The surface this binder covers is a mostly nonpolar patch where the face of a helix meets the neighboring loops, with an aspartate and arginines around the rim. It belongs to 2-amino-4-hydroxy-6-hydroxymethyldihydropteridine diphosphokinase, an enzyme of folate synthesis, here from a bacterium of the Terrabacteria group. The binder is a 63-residue miniprotein that presents two helices to the patch. All structures and binding verdicts here are computed, and none has been checked by experiment.

Target sequence: MTRAYLSLGANIGDPEAQLVEALRRLAVSPGNRLAAVSSLYRTAPQGFTDQPDFLNCAVALDTALDPYALLALTQSVEAALGRVRTIRWGPRTIDIDILLHGEARLSDPRLTLPHPRMLERAFVLVPLLEVWQDGDGPAGISRAGLEARLGQLASQPVERVLDRASLLKRVQGVE

Starting binder: RREDEYMMDPDDFTFFSNFYLGALEEAYEEGLISEERYEEYRELKLEKVNDYYYRRYEYERRR

The predicted pose of the binder on its target:
Amino acid sequence: MTRAYLSLGANIGDPEAQLVEALRRLAVSPGNRLAAVSSLYRTAPQGFTDQPDFLNCAVALDTALDPYALLALTQSVEAALGRVRTIRWGPRTIDIDILLHGEARLSDPRLTLPHPRMLERAFVLVPLLEVWQDGDGPAGISRAGLEARLGQLASQPVERVLDRASLLKRVQGVE
Amino acid sequence: RREDEYMMDPDDFTFFSNFYLGALEEAYEEGLISEERYEEYRELKLEKVNDYYYRRYEYERRR
């Protein structure tokens, strides 16, 4: 199995319920094991200031899926959660980005790894650092490097709204 | 449309795949199969899971 890191975001309808269901679907998918889940964070939308706030989180998975199979899984989860809405012309309700897949380096227009903008986004880095495995990262990426980069993003406020233990319990259901 | 009929729904695929992997693990834990046999069957199944998602990726791209 290979360690993958994903970033999830939602801001439409019930974004907490969307994120919990997405995390559950990712965790129960064959060949995946949930290694860690972050806290849930609220962030202001970028670009259009009249959108609802985003909820964001990160997940660490141990996966037997290679990068493109994992992408297909994430796209399947995004489609399934969008399809439960009856809005034919509505925006997508959840975004799932693959940040890292082991040491993989990909430059395909459909999948670029490491994710090309992960180091520019506090709403990615803050939850990612909660699930980041100390002393063991992809080549060229370290906890110290991620923390230094986050320090340069002070203009992007990120507010914790649900702690890790509480989010994990919701993803696991009865536990 | 007709081509879609051969592609298992992802939720059904997840259910049957996890049922198979769960039964395989139980057989191993109960001593009904060797560790070598368990790992062999588990790896073969996970390869099929990868193939399933590759085929779905290519199918969605062509639509």

In the binder's first helix, Asp11 pairs with the target's Arg25, while Thr14, Ser17 and Asn18 gather around the target's Pro30. The second helix, from Leu46 to Arg61, runs past the target's Ala64 to Leu73 and on to its Arg110. Each candidate is made from the working design, the best so far, and compared with it. Substitutions are always in the binder.

The first candidate changes proline 10 to phenylalanine, tyrosine 57 to phenylalanine and glutamate 60 to tyrosine. Pro10 grazes the target's Ser76, Tyr57 rests against its Tyr68, Leu71 and Arg110, and Glu60 has no lasting contact. The combination is predicted to bind worse. No reliable bound arrangement emerges, and the blame cannot be assigned to any one substitution.

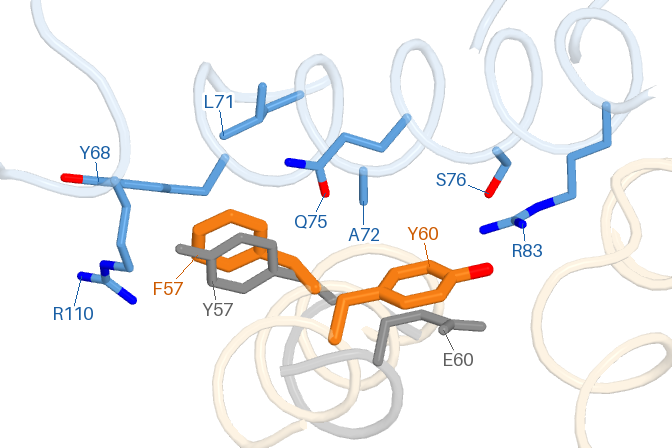
Tyrosine 57 to phenylalanine and glutamate 60 to tyrosine near the target's Tyr68, Leu71 and Arg110, with old side chains in gray, new ones in orange and target residues in blue. Each close-up shows one of several predicted models, with close polar atoms joined by dashes; the text follows the consensus of the predictions, so the two can differ.

Next comes threonine 14 to serine, at a position that leans on the target's Pro30. This is expected to hurt badly, and the binder's placement becomes uncertain. Serine keeps the hydroxyl but lacks threonine's methyl group, which suggests that the proline ring needs nonpolar bulk against it here.

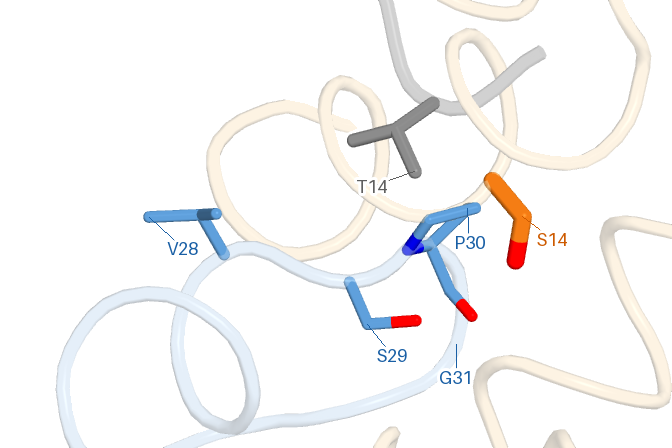
Threonine 14 to serine, overlaid on the earlier pose, beside the target's Val28, Ser29 and Pro30.

Aspartate 11 to asparagine neutralizes the side chain that forms a salt bridge with the target's Arg25. The candidate is predicted to bind worse, with no dependable pose. Losing the charge pair may matter in this particular design, but without a pose that is only a guess.

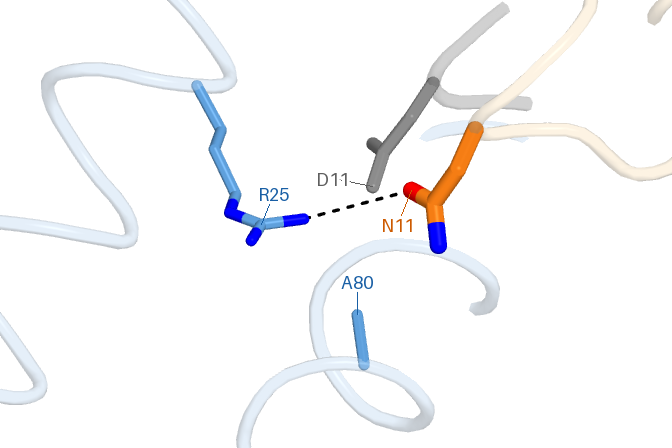
Aspartate 11 to asparagine, with the target's Arg25 and Ala80.

Leucine 46 to alanine shortens the side chain that lies against the target's Ala64. The substitution is expected to hurt, and again the complex is poorly defined. Two alanines probably cannot span the gap that leucine fills.

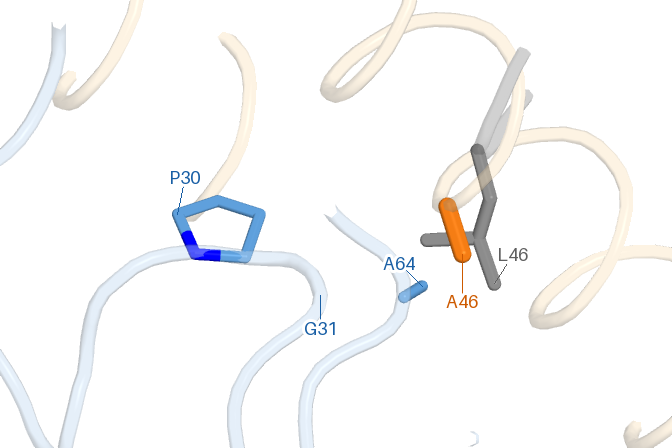
Leucine 46 to alanine near the target's Pro30, Gly31 and Ala64.

Asparagine 50 to valine alters a residue with two jobs: it sits against the target's Leu65 and hydrogen bonds to the backbone of Asp66. Predicted binding is far worse, and no trustworthy pose is found. Valine cannot make that hydrogen bond, so it may leave a polar backbone group covered but unpartnered.

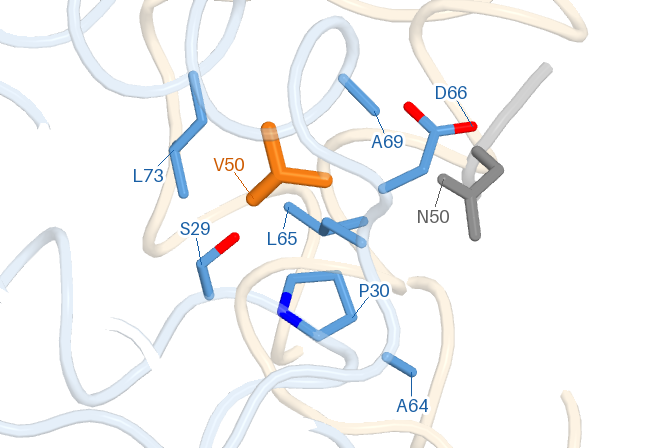
Asparagine 50 to valine, overlaid on the earlier pose, near the target's Leu65, Asp66 and Ala69.

Another candidate combines asparagine 50 to lysine, tyrosine 53 to valine and tyrosine 54 to histidine. Beside Asn50 and its backbone bond, Tyr53 covers the target's Leu65, Ala69, Ala72 and Leu73, while Tyr54 touches Tyr68 and hydrogen bonds to Asp66. Together the substitutions are expected to hurt severely. The binder has no convincing placement, plausibly because its central packing and polar contacts are disturbed at once, though the individual effects cannot be separated.

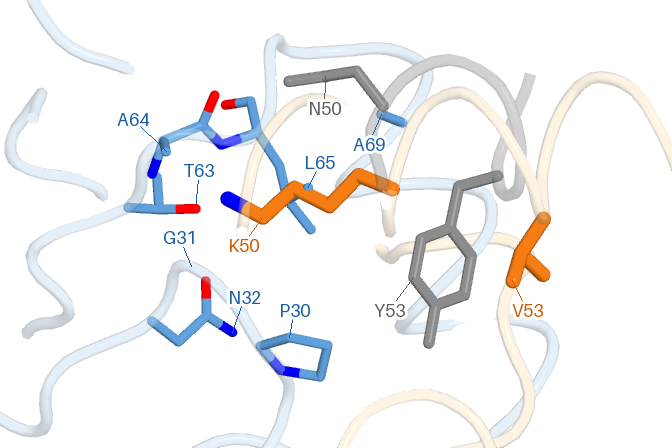
Tyrosine 53 to valine and asparagine 50 to lysine, overlaid on the earlier pose, with the target's Pro30, Ala64, Leu65 and Ala69.

Asparagine 50 to tyrosine puts an aromatic ring in place of the amide that meets the target's Leu65 and Asp66. This candidate is predicted to bind worse and yields no reliable pose. Tyrosine can hydrogen bond, but its hydroxyl lies much farther out. With valine and lysine also appearing in poorer candidates, the site seems to want a short polar group.

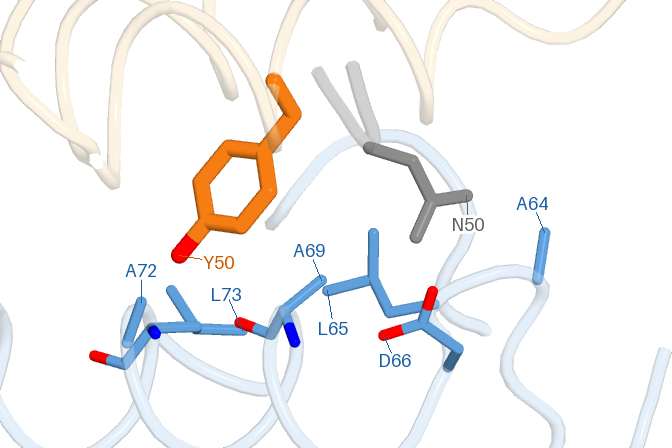
Asparagine 50 to tyrosine, overlaid on the earlier pose, near the target's Leu65, Asp66 and Ala69.

Phenylalanine 13 to leucine trims a residue that only brushes the target's Pro30. The change is expected to hurt, and the pose is left unresolved. So faint a contact does not explain the result, although the ring might support the binder's own fold.

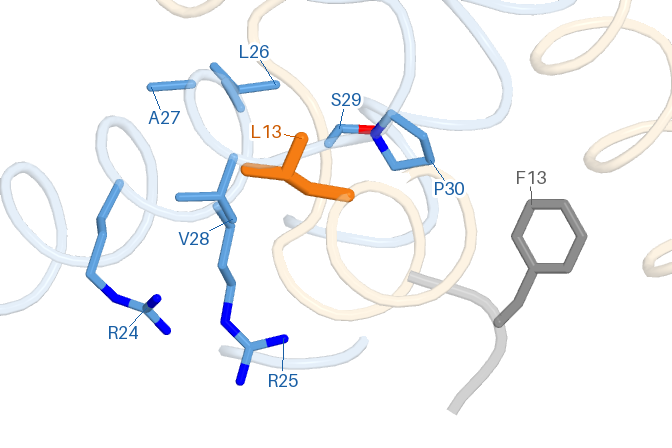
Phenylalanine 13 to leucine, overlaid on the earlier pose, beside the target's loop from Val28 to Pro30.

Lysine 45 to phenylalanine changes a second-helix residue that has no steady contact with the target. The candidate is predicted to bind far better and becomes the working design. Phe45 stays clear of the target too, but the binder's Phe13 now settles against the target's Pro30. The effect looks indirect: perhaps the new ring steadies the binder's helices, though the contacts alone do not account for so large a gain.

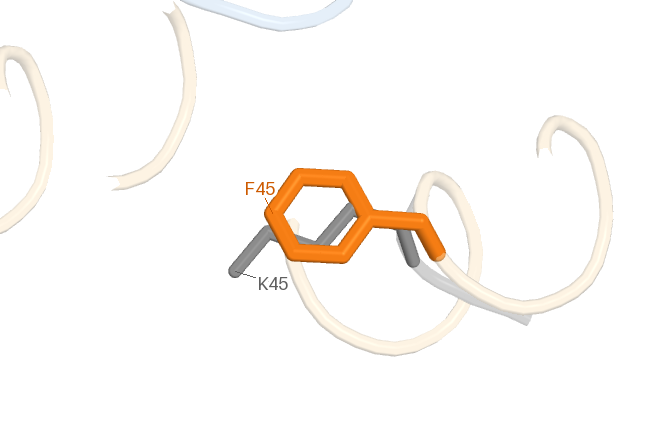
Lysine 45 to phenylalanine, with no target residue near enough to be drawn.

Tyrosine 53 to tryptophan enlarges the ring lying on the target's Leu65, Ala69, Ala72 and Leu73. This is expected to help, and it is carried forward. Trp53 keeps those partners and also reaches Ser76. Elsewhere, the binder's Asn18 picks up packing on Pro30, while Phe13 loses Pro30 and Thr14 loses a contact with Val28. Alanines leave room on a helix face, and the broader indole probably fills this shallow, greasy space more completely.

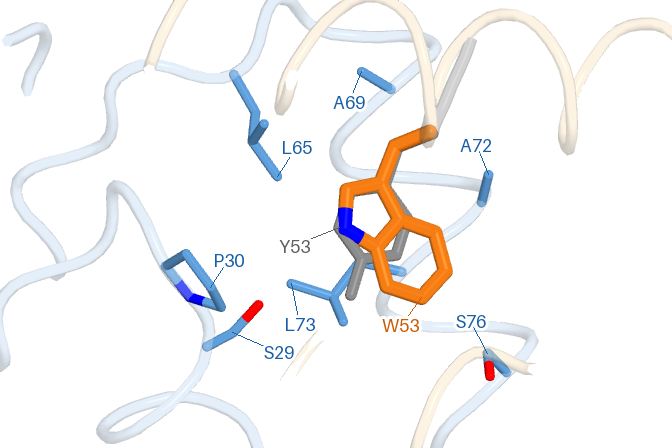
Tyrosine 53 to tryptophan against the target's Leu65, Ala69, Ala72, Leu73 and Ser76.

Asparagine 18 to serine shortens a side chain that touches the target's Pro30 and hydrogen bonds to the backbone of Val28. Predicted binding is about the same, so Asn18 stays. Serine only skims both residues and the hydrogen bond is gone. That bond apparently adds little, perhaps because water can replace it.

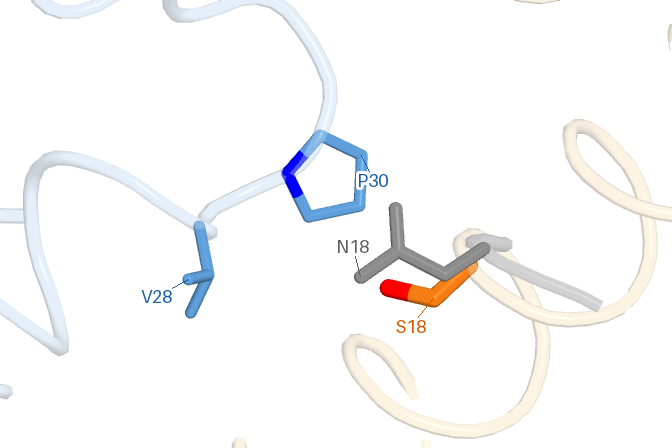
Asparagine 18 to serine beside the target's Val28 and Pro30.

Aspartate 11 to tyrosine revisits the salt bridge with the target's Arg25. It is expected to make little difference and is not kept. Tyr11 finds no lasting partner, while far away the binder's Arg61 gains a backbone hydrogen bond with the target's Arg110. The salt bridge is thus dispensable in this design. The earlier loss with asparagine may reflect a more fragile starting interface, but the contacts do not settle it.

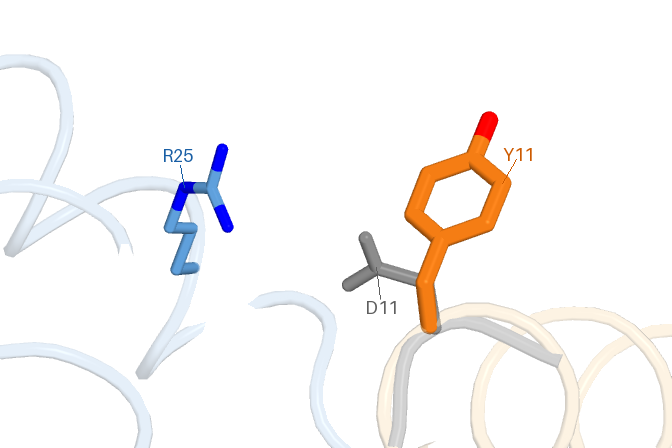
Aspartate 11 to tyrosine near the target's Arg25.

The next candidate brings together threonine 14 to valine, tyrosine 54 to arginine and arginine 61 to lysine. In the working design, Thr14 touches the target's Pro30, Tyr54 now packs only on Tyr68, and Arg61 barely reaches Arg110. The trio is predicted to bind better, and all three enter the working design. Val14 contacts both Val28 and Pro30, consistent with the preference for nonpolar bulk that serine suggested. Arg54 lies along Asp66, Tyr68 and Ala69 and forms a salt bridge with Asp66. Lys61 packs on Arg110 and makes a backbone hydrogen bond with it. Each could contribute, but none is tested alone.

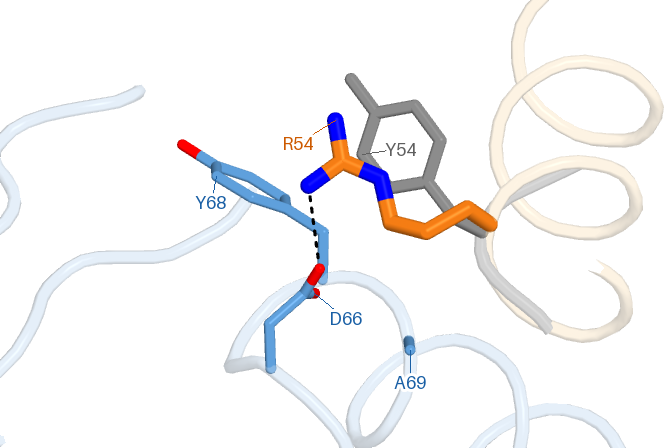
Tyrosine 54 to arginine, with the target's Asp66, Tyr68 and Ala69.

Serine 17 to threonine, arginine 56 to histidine and lysine 61 to glutamate also arrive together. Ser17 rests on the target's Pro30, Arg56 grazes Ala72, and Lys61 has its packing and backbone bond with Arg110. This set is expected to hurt, so it is dropped. Thr17 still meets Pro30, His56 brushes Ser76, and the binder's Tyr57 gains contact with Ala72. Glu61 trades lysine's contacts for a salt bridge with Arg110. An exposed charge pair may be worth less than what it replaces, but either of the other substitutions could be responsible.

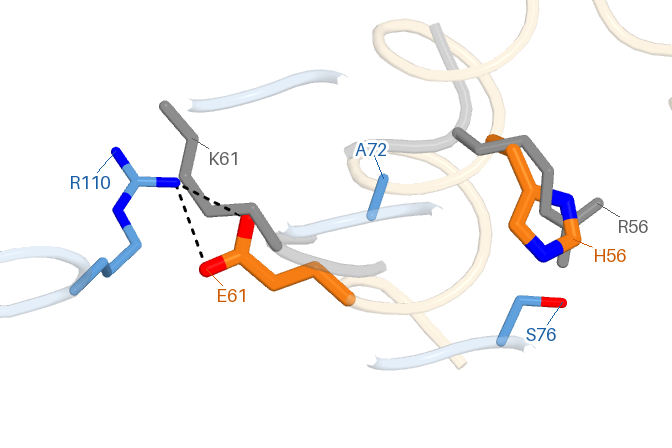
Lysine 61 to glutamate and arginine 56 to histidine, with the target's Ala72, Ser76 and Arg110.

Aspartate 11 to glutamate lengthens the acid that pairs with the target's Arg25. Predicted binding is essentially unchanged, and Asp11 remains. Glutamate forms the same salt bridge, presumably because the flexible arginine accommodates either length.

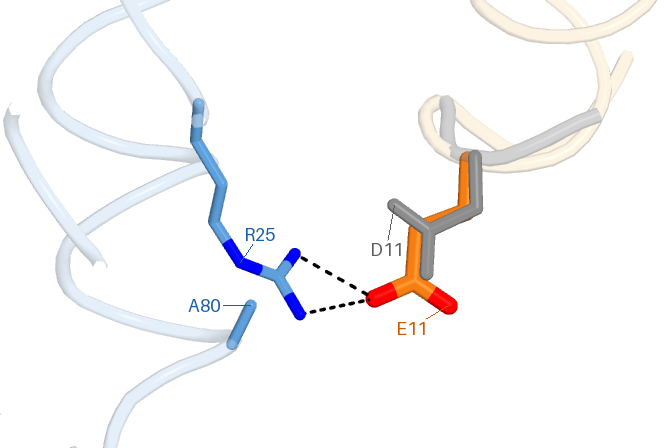
Aspartate 11 to glutamate, with the target's Arg25 and Ala80.

Arginine 1 to methionine changes the binder's N-terminus, which has no regular contact with the target. It is expected neither to help nor to hurt, and is left out. Methionine also stays off the target, which likely explains the indifference.

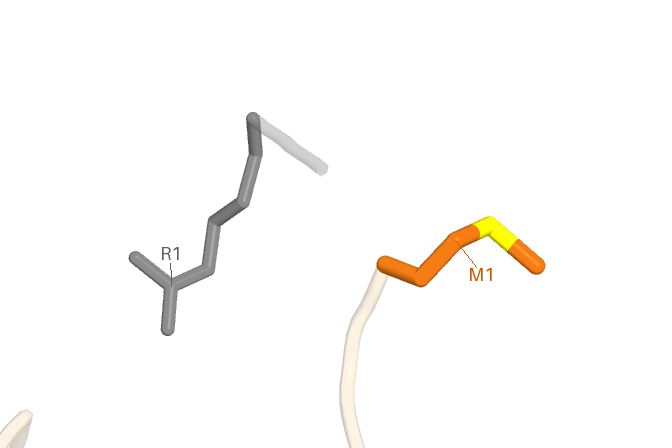
Arginine 1 to methionine, with the old binder overlaid on the new pose and no target residue close enough to be drawn.

The best design overall carries lysine 45 to phenylalanine, tyrosine 53 to tryptophan, threonine 14 to valine, tyrosine 54 to arginine and arginine 61 to lysine. It is predicted to bind far better than the starting binder, with a confidently modelled interface.

Final binder: RREDEYMMDPDDFVFFSNFYLGALEEAYEEGLISEERYEEYRELFLEKVNDYWRRRYEYEKRR

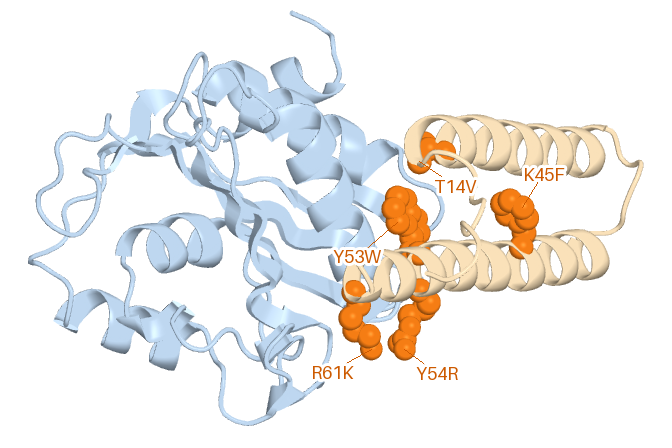
The whole final complex, with the target in pale blue, the binder in pale orange and side chains that differ from the start as orange spheres.

For this target, the predictions favor a broad aromatic, tryptophan, at binder position 53 to cover the target's Leu65, Ala69, Ala72 and Leu73. Beside it they favor asparagine at 50, whose short amide bonds to Asp66, and leucine at 46 to reach Ala64. The target's Val28 and Pro30 suit a compact side chain with nonpolar bulk at 14, such as valine. Phenylalanine is favored at 13 and 45, possibly for the binder's own structure.

At the rim, the best model has arginine at 54 opposite Asp66, tyrosine at 57 over Tyr68 and Leu71, and lysine at 61 against Arg110, though these are tested only in combinations. Positions 1, 11 and 18 tolerate the changes tried in the improved designs. The predictions argue against shrinking positions 13, 14 or 46, against replacing Asn50, and against assuming that a new salt bridge will by itself make a better design.